Redesigning a minibinder against a Flavobacteriia T9SS domain protein

The starting design was a 74-residue minibinder that laid its first helix and first strand against a T9SS C-terminal target domain-containing protein from a Flavobacteriia bacterium. All structures were computed, not measured, as was every verdict on whether a change strengthened, weakened or preserved binding.

Target, possibly a single domain of the protein: MRNSLFLLFFLLFGAVSANAQGNLQFNNAILVSSTLQTVPAGKVWKIESYAPTSVYGVHGGNPATHNIVINGDVKIVGMNAGLNYNYNSGSHSAVLHSFPIWLPAGSTVIVGAGISSLSVLEFNIVP

Starting design: ELKLTPEQIAFLKALARLDDDDSINIAVLQIDGNEYVIVIDRREKRVYFYDAKTGELVEEMSIEEFLELLDRLQ

Predicted starting complex, target first:
Amino acid sequence: MRNSLFLLFFLLFGAVSANAQGNLQFNNAILVSSTLQTVPAGKVWKIESYAPTSVYGVHGGNPATHNIVINGDVKIVGMNAGLNYNYNSGSHSAVLHSFPIWLPAGSTVIVGAGISSLSVLEFNIVP
Amino acid sequence: ELKLTPEQIAFLKALARLDDDDSINIAVLQIDGNEYVIVIDRREKRVYFYDAKTGELVEEMSIEEFLELLDRLQ
């Protein structure tokens, strides 16, 4: 009987400690495009991916970059493959930022050059 | 030194606690008028702070140290 009471107290203290962690709860799927968006208060946005405006169409020049504008600053997240007369000597496309990209409340986001839309998941932060 | 809002602290804690041991999660947020890219690498168990304008690594710590820091700033 006494040992069971100590185990109960120990389990209760353990449970209280575990409850201090926060969690993300899915709320909505959002498409961000040519209208500037602000992450709402109490929300978190996860940028999953993007759709480029063009898959082909750059020849003999610098590759078209794929850009997201976050908090007013351009982030390069991809590019088309560059095609020119010296293709084998050119650089390959590189993603400068990896997905997923998470944004806290108050962040602003809009598509930049080369991107038609962003696929975004919205979460609540729950206690 | 870091002046995080309670909402930013909750946000970062939620990311650090995501239940995927192989995940890399990237957060972009403004702290005291400066923008940072924070990479939470659960495979390496490290957190990296990059200045978003220069790309310079500003700070690096373990996920455990990161959570302790967030608790201290709370």

From the binder's helix, F11 rested against target V44, W102, L103 and P104, while A10 and A14 met target I125 and L24, respectively. Binder L15, L18 and N25 gathered around target W102, whose backbone was hydrogen-bonded to the binder's strand at I26 and V28. In a more polar region, binder E35 and K53 formed salt bridges with target K75 and D73. This was the first working design, the best so far, to which each round's replacements were applied.

1. F11Y/N25S came out far behind the starting design in the prediction. The variant could not be placed reliably, so its contacts were unknown. It added a hydroxyl at a largely nonpolar patch and shortened a side chain that had hydrogen-bonded to target W102, and either change could have hurt.

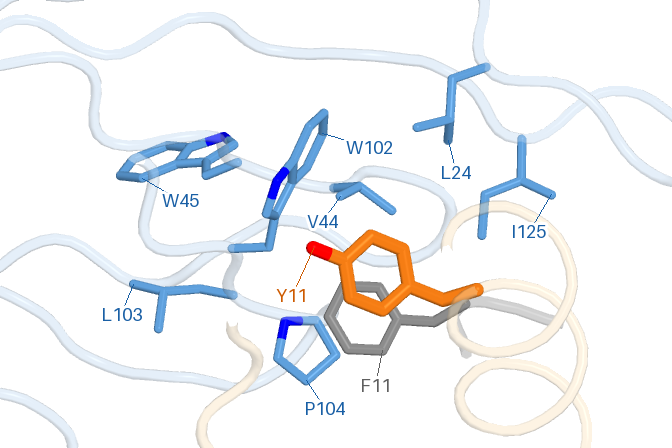
F11Y overlaid on the earlier pose near target V44, W102, L103 and P104, with the old side chain gray, the new one orange and target residues blue. Each close-up shows one of several predicted models, with close polar atoms joined by dashes; only those that persist from model to model count as bonds in the text.

2. With V28Y/E35L, predicted affinity decreased. The tyrosine reached target K75 and I101 and hydrogen-bonded to target H97, but lost the backbone bond to target W102. The leucine gave up a hydrogen bond to target N71 and the salt bridge to target K75, lying instead against the target's charged D73. These polar losses may have outweighed the added packing.

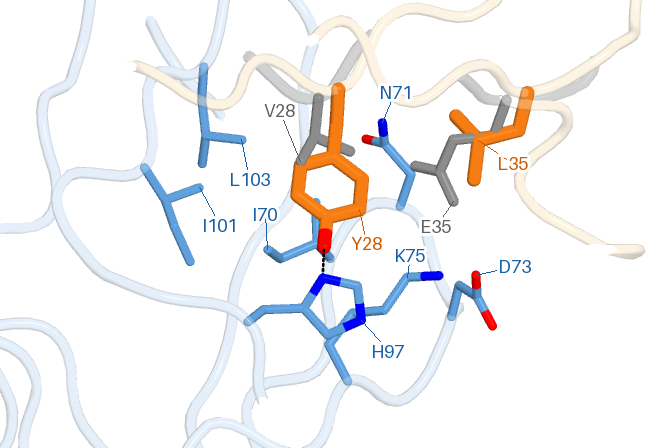
V28Y/E35L beside target N71, D73, K75, H97 and I101.

3. I24R increased predicted affinity and entered the working design. Both side chains only grazed target P100, although binder L18 gained a contact with target L24. Arginine may have suited a position outside the main contact area better than a greasy residue, but its own contacts did not explain the gain.

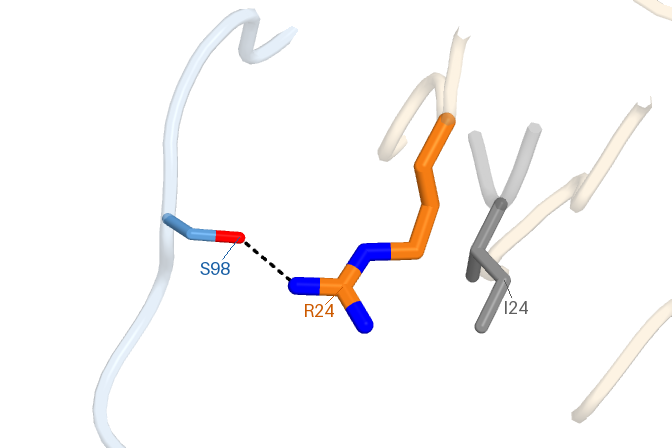
I24R near target S98.

4. A10V/L29A fell far behind in the prediction. Binder position 10 still touched target I125, and position 29 still touched target P104, so the contacts left the drop unexplained. Valine may have crowded the helix face, or alanine may have covered the proline less fully.

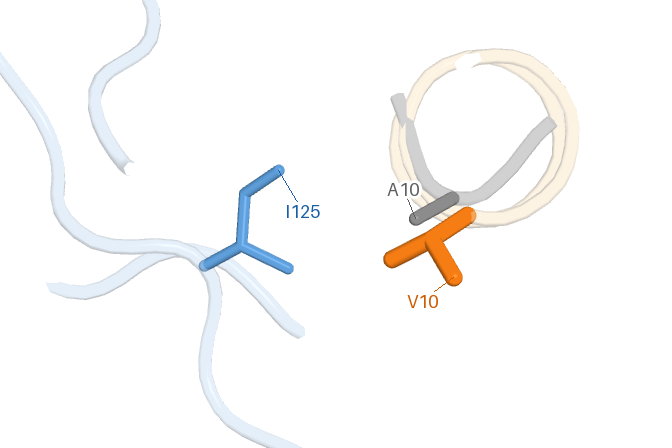
A10V next to target I125.

5. Predicted affinity decreased with F11L. Leucine kept target V44, W102 and P104 within reach but not L103. Binder E7 also lost its hydrogen bond to the backbone of target G42, and binder L18 left target L24. The smaller side chain probably filled the patch less well than the flat ring.

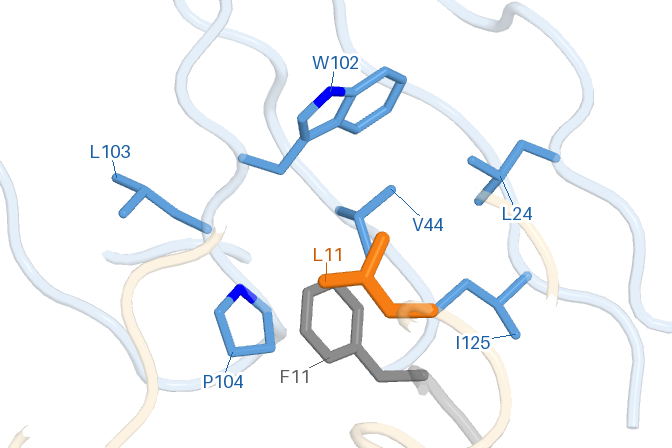
F11L among target V44, W102, L103 and P104.

6. A14G/L18T brought a large decrease in predicted affinity, and no dependable binding arrangement emerged. Both original residues had touched target L24, and binder L18 had also lain against target W102. Glycine tends to loosen helices and threonine offers less nonpolar surface, so either could have undone this cluster.

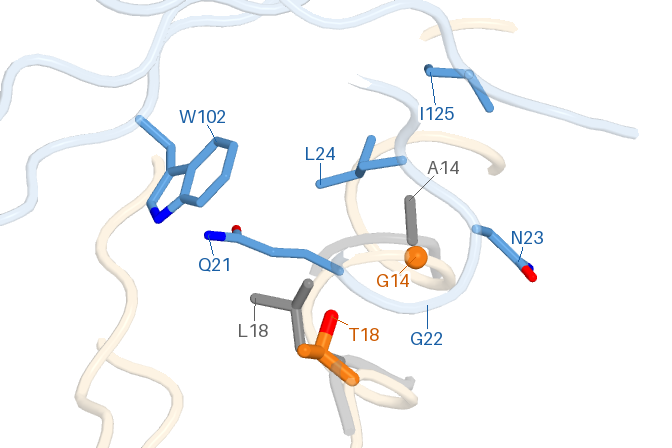
A14G/L18T overlaid on the earlier pose near target N23, L24, W102 and I125.

7. F11Y, this time alone, came out far behind in the prediction, with no trustworthy placement on the target. A single added hydroxyl was therefore enough, without the N25S of round 1. The patch around target V44 and W102 presumably lacked the room or the hydrogen-bonding partner it needed.

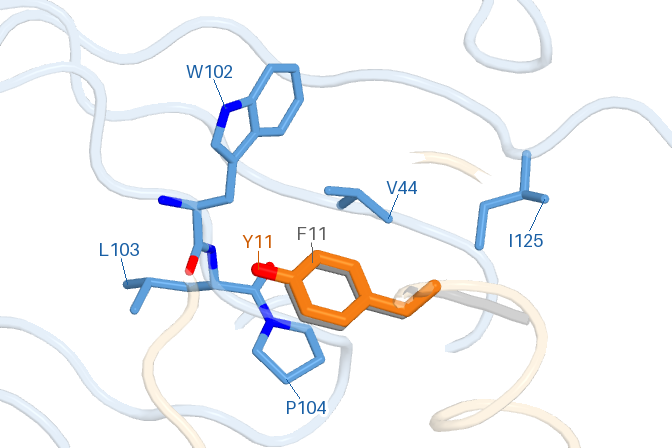
F11Y superimposed on the earlier pose beside target V44, W102, L103 and P104.

8. For F11Y/L18A, predicted affinity decreased sharply and the binder's position was again unresolved. Alanine would be expected to shed leucine's contacts with target L24 and W102. Because F11Y had done so poorly by itself, however, the cost of L18A could not be read from this round.

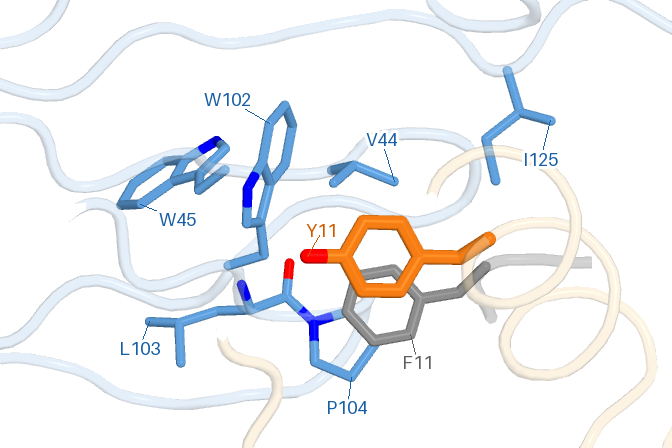
F11Y laid over the earlier pose near target V44, W45, W102 and P104.

9. V28M left predicted affinity about the same and was not kept. Methionine exchanged valine's contact with target I70 for target K75, H97 and I101. Unlike the tyrosine of round 2, it preserved the backbone bond to target W102, suggesting that a longer side chain was acceptable while the strands stayed paired.

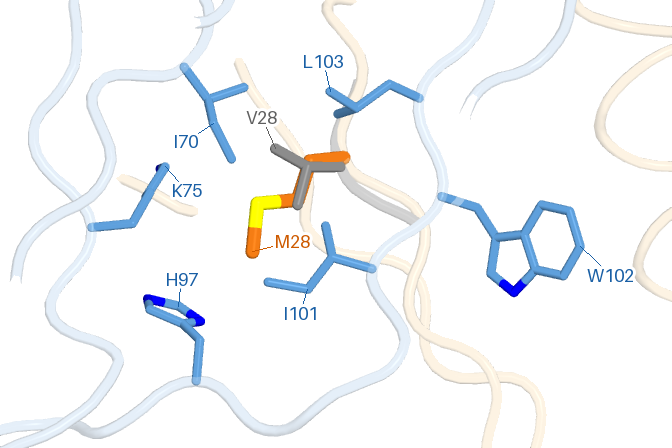
V28M among target I70, K75, H97, I101 and W102.

10. A14S put the variant far behind in the prediction and yielded no reliable complex. Alanine's methyl group had sat against target L24. Serine is more polar and less favorable in a helix, and either property could account for the result, which also made A14G a plausible contributor in round 6.

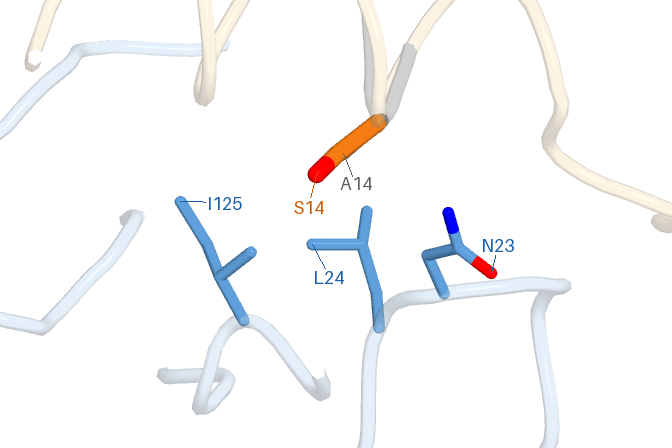
A14S overlaid on the earlier pose beside target N23, L24 and I125.

11. A52I decreased predicted affinity greatly. The loop alanine had made no consistent contact, whereas isoleucine pressed against target K75, and elsewhere binder L18 lost target L24. The branched side chain may have strained the loop or nudged the binder out of position.

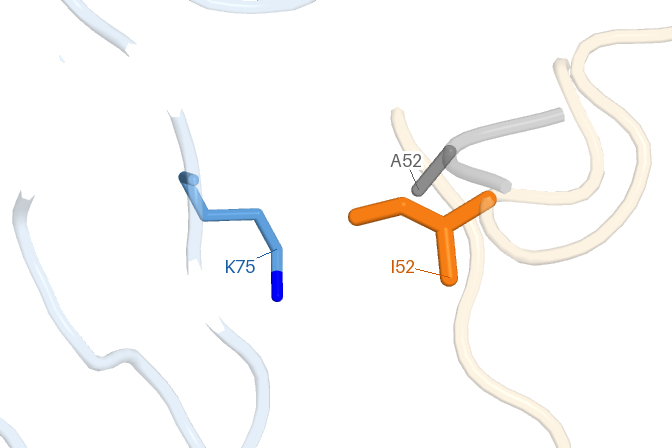
A52I next to target K75.

12. R24Y finished far behind the working design in the prediction. Arginine's light touch on target P100 disappeared, and tyrosine found no lasting partner. Binder I26 also lost a backbone hydrogen bond with target P100, so the damage may have come through disturbed strand pairing.

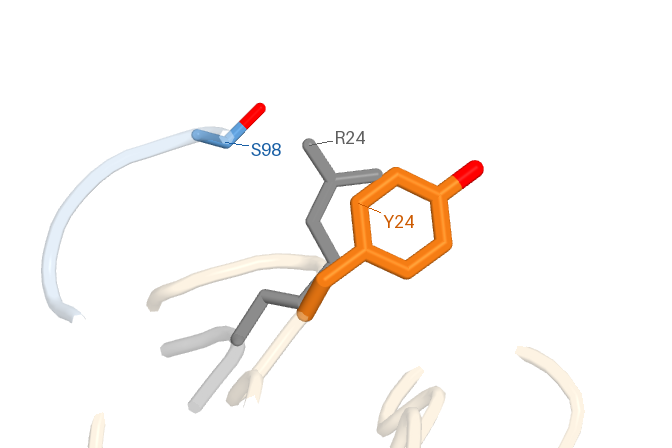
R24Y near target S98.

13. R17V/A52G came out roughly level in the prediction, and the working design stayed as it was. Binder position 17 only brushed the target around G22, before and after. The new glycine made a backbone hydrogen bond to target K75, with no evident net benefit for the pair.

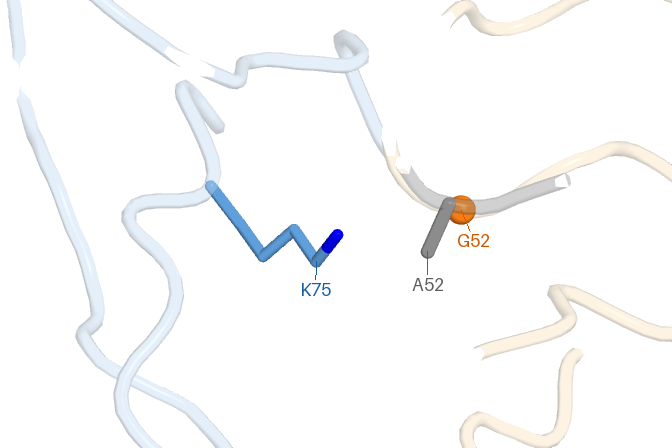
A52G next to target K75.

14. Predicted affinity decreased steeply with E7S/F11A, which could not be placed with confidence. Binder E7 had bonded to the backbone of target G42 and touched target A105, while F11 had covered the nonpolar patch. Earlier rounds made the missing ring the likelier cause, though neither replacement was tested alone.

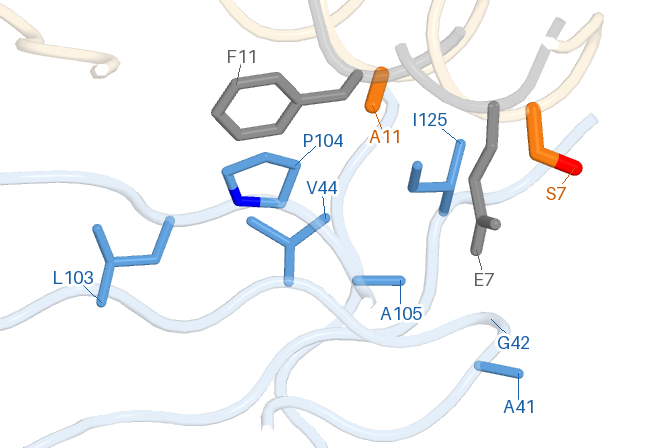
E7S/F11A overlaid on the earlier pose near target G42, V44, P104 and A105.

15. N25H/Q30I came out ahead in the prediction, and both replacements joined I24R in the working design. The contacts did not show why. Histidine merely skimmed target W102, where asparagine had hydrogen-bonded, and isoleucine met target N71 as glutamine had. Binder L18 also lost target L24, and binder I26 lost its backbone bond to target P100.

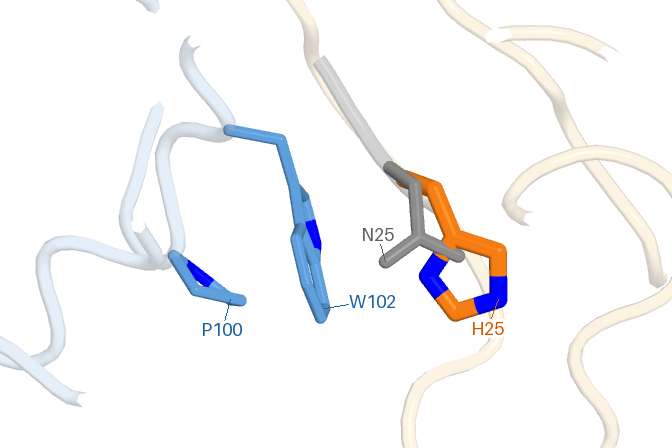
N25H beside target P100 and W102.

16. L15V/I26T increased predicted affinity and was carried forward. Valine kept leucine's contact with target W102. Threonine retained the backbone bond to that residue, restored the one to target P100, lay against target I101 and hydrogen-bonded to the backbone of target S98. Binder H25 now touched target P100 and bonded to target W102, and binder L18 regained target L24. Threonine, which favors strands and carries a hydroxyl, plausibly tightened the pairing, but its share could not be separated from valine's.

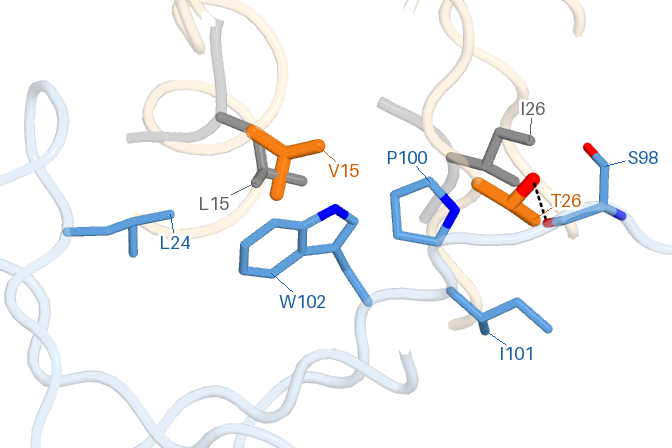
L15V/I26T among target L24, S98, P100, I101 and W102.

17. With F11L/D22I, predicted affinity was essentially unchanged, and the pair was not adopted. Leucine again missed target L103, binder L18 lost target W102, and isoleucine touched target P100 as aspartate had. Since F11L alone had fallen behind in round 5, either a more nonpolar contact with the proline or the replacements adopted since may have offset its cost.

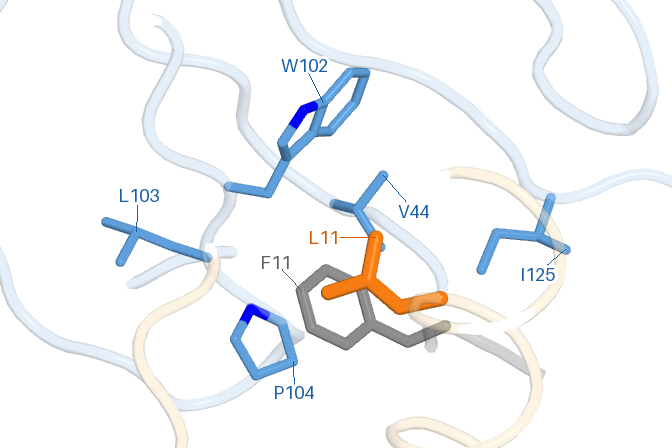
F11L beside target V44, W102, L103 and P104.

The best design was that of round 16, carrying L15V/I24R/N25H/I26T/Q30I. It came out far ahead of the start in the prediction, with a confidently modelled interface.

Final design: ELKLTPEQIAFLKAVARLDDDDSRHTAVLIIDGNEYVIVIDRREKRVYFYDAKTGELVEEMSIEEFLELLDRLQ

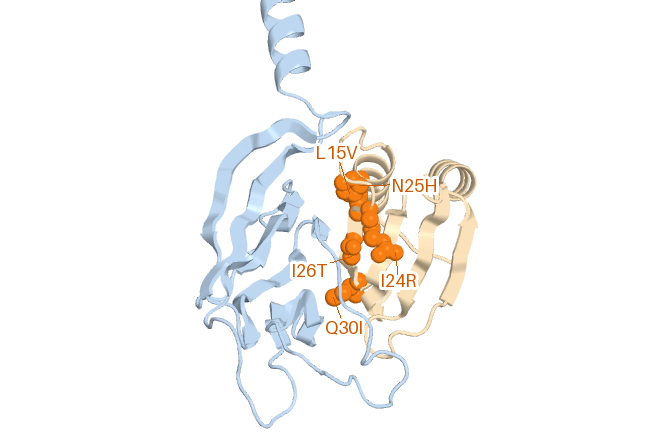
The whole final complex, with the target pale blue, the binder pale orange and side chains that differ from the start as orange spheres.

The predictions favored a binder that surrounded target W102 with side chains and paired a strand with its backbone. On the binder's helical side, this meant phenylalanine at 11, alanine at 14 against target L24, and nonpolar support from A10, V15 and L18. Along its strand, the favored combination was R24 at the margin, H25 and T26 for hydrogen bonds, valine or methionine at 28, and L29 and I30 against target P104 and N71. Binder E35 and K53 supplied charges complementary to target K75 and D73.

The predictions most clearly disfavored a hydroxyl at binder position 11 or 14, tyrosine at 24 and isoleucine at 52. Leucine at 11 was tolerated only alongside other changes. Evidence against enlarging A10, shrinking L18 or L29, or removing the charge of E35 came solely from paired replacements and was less certain. Extra contacts were no guarantee of higher predicted affinity, particularly when existing packing or hydrogen bonds were lost in exchange.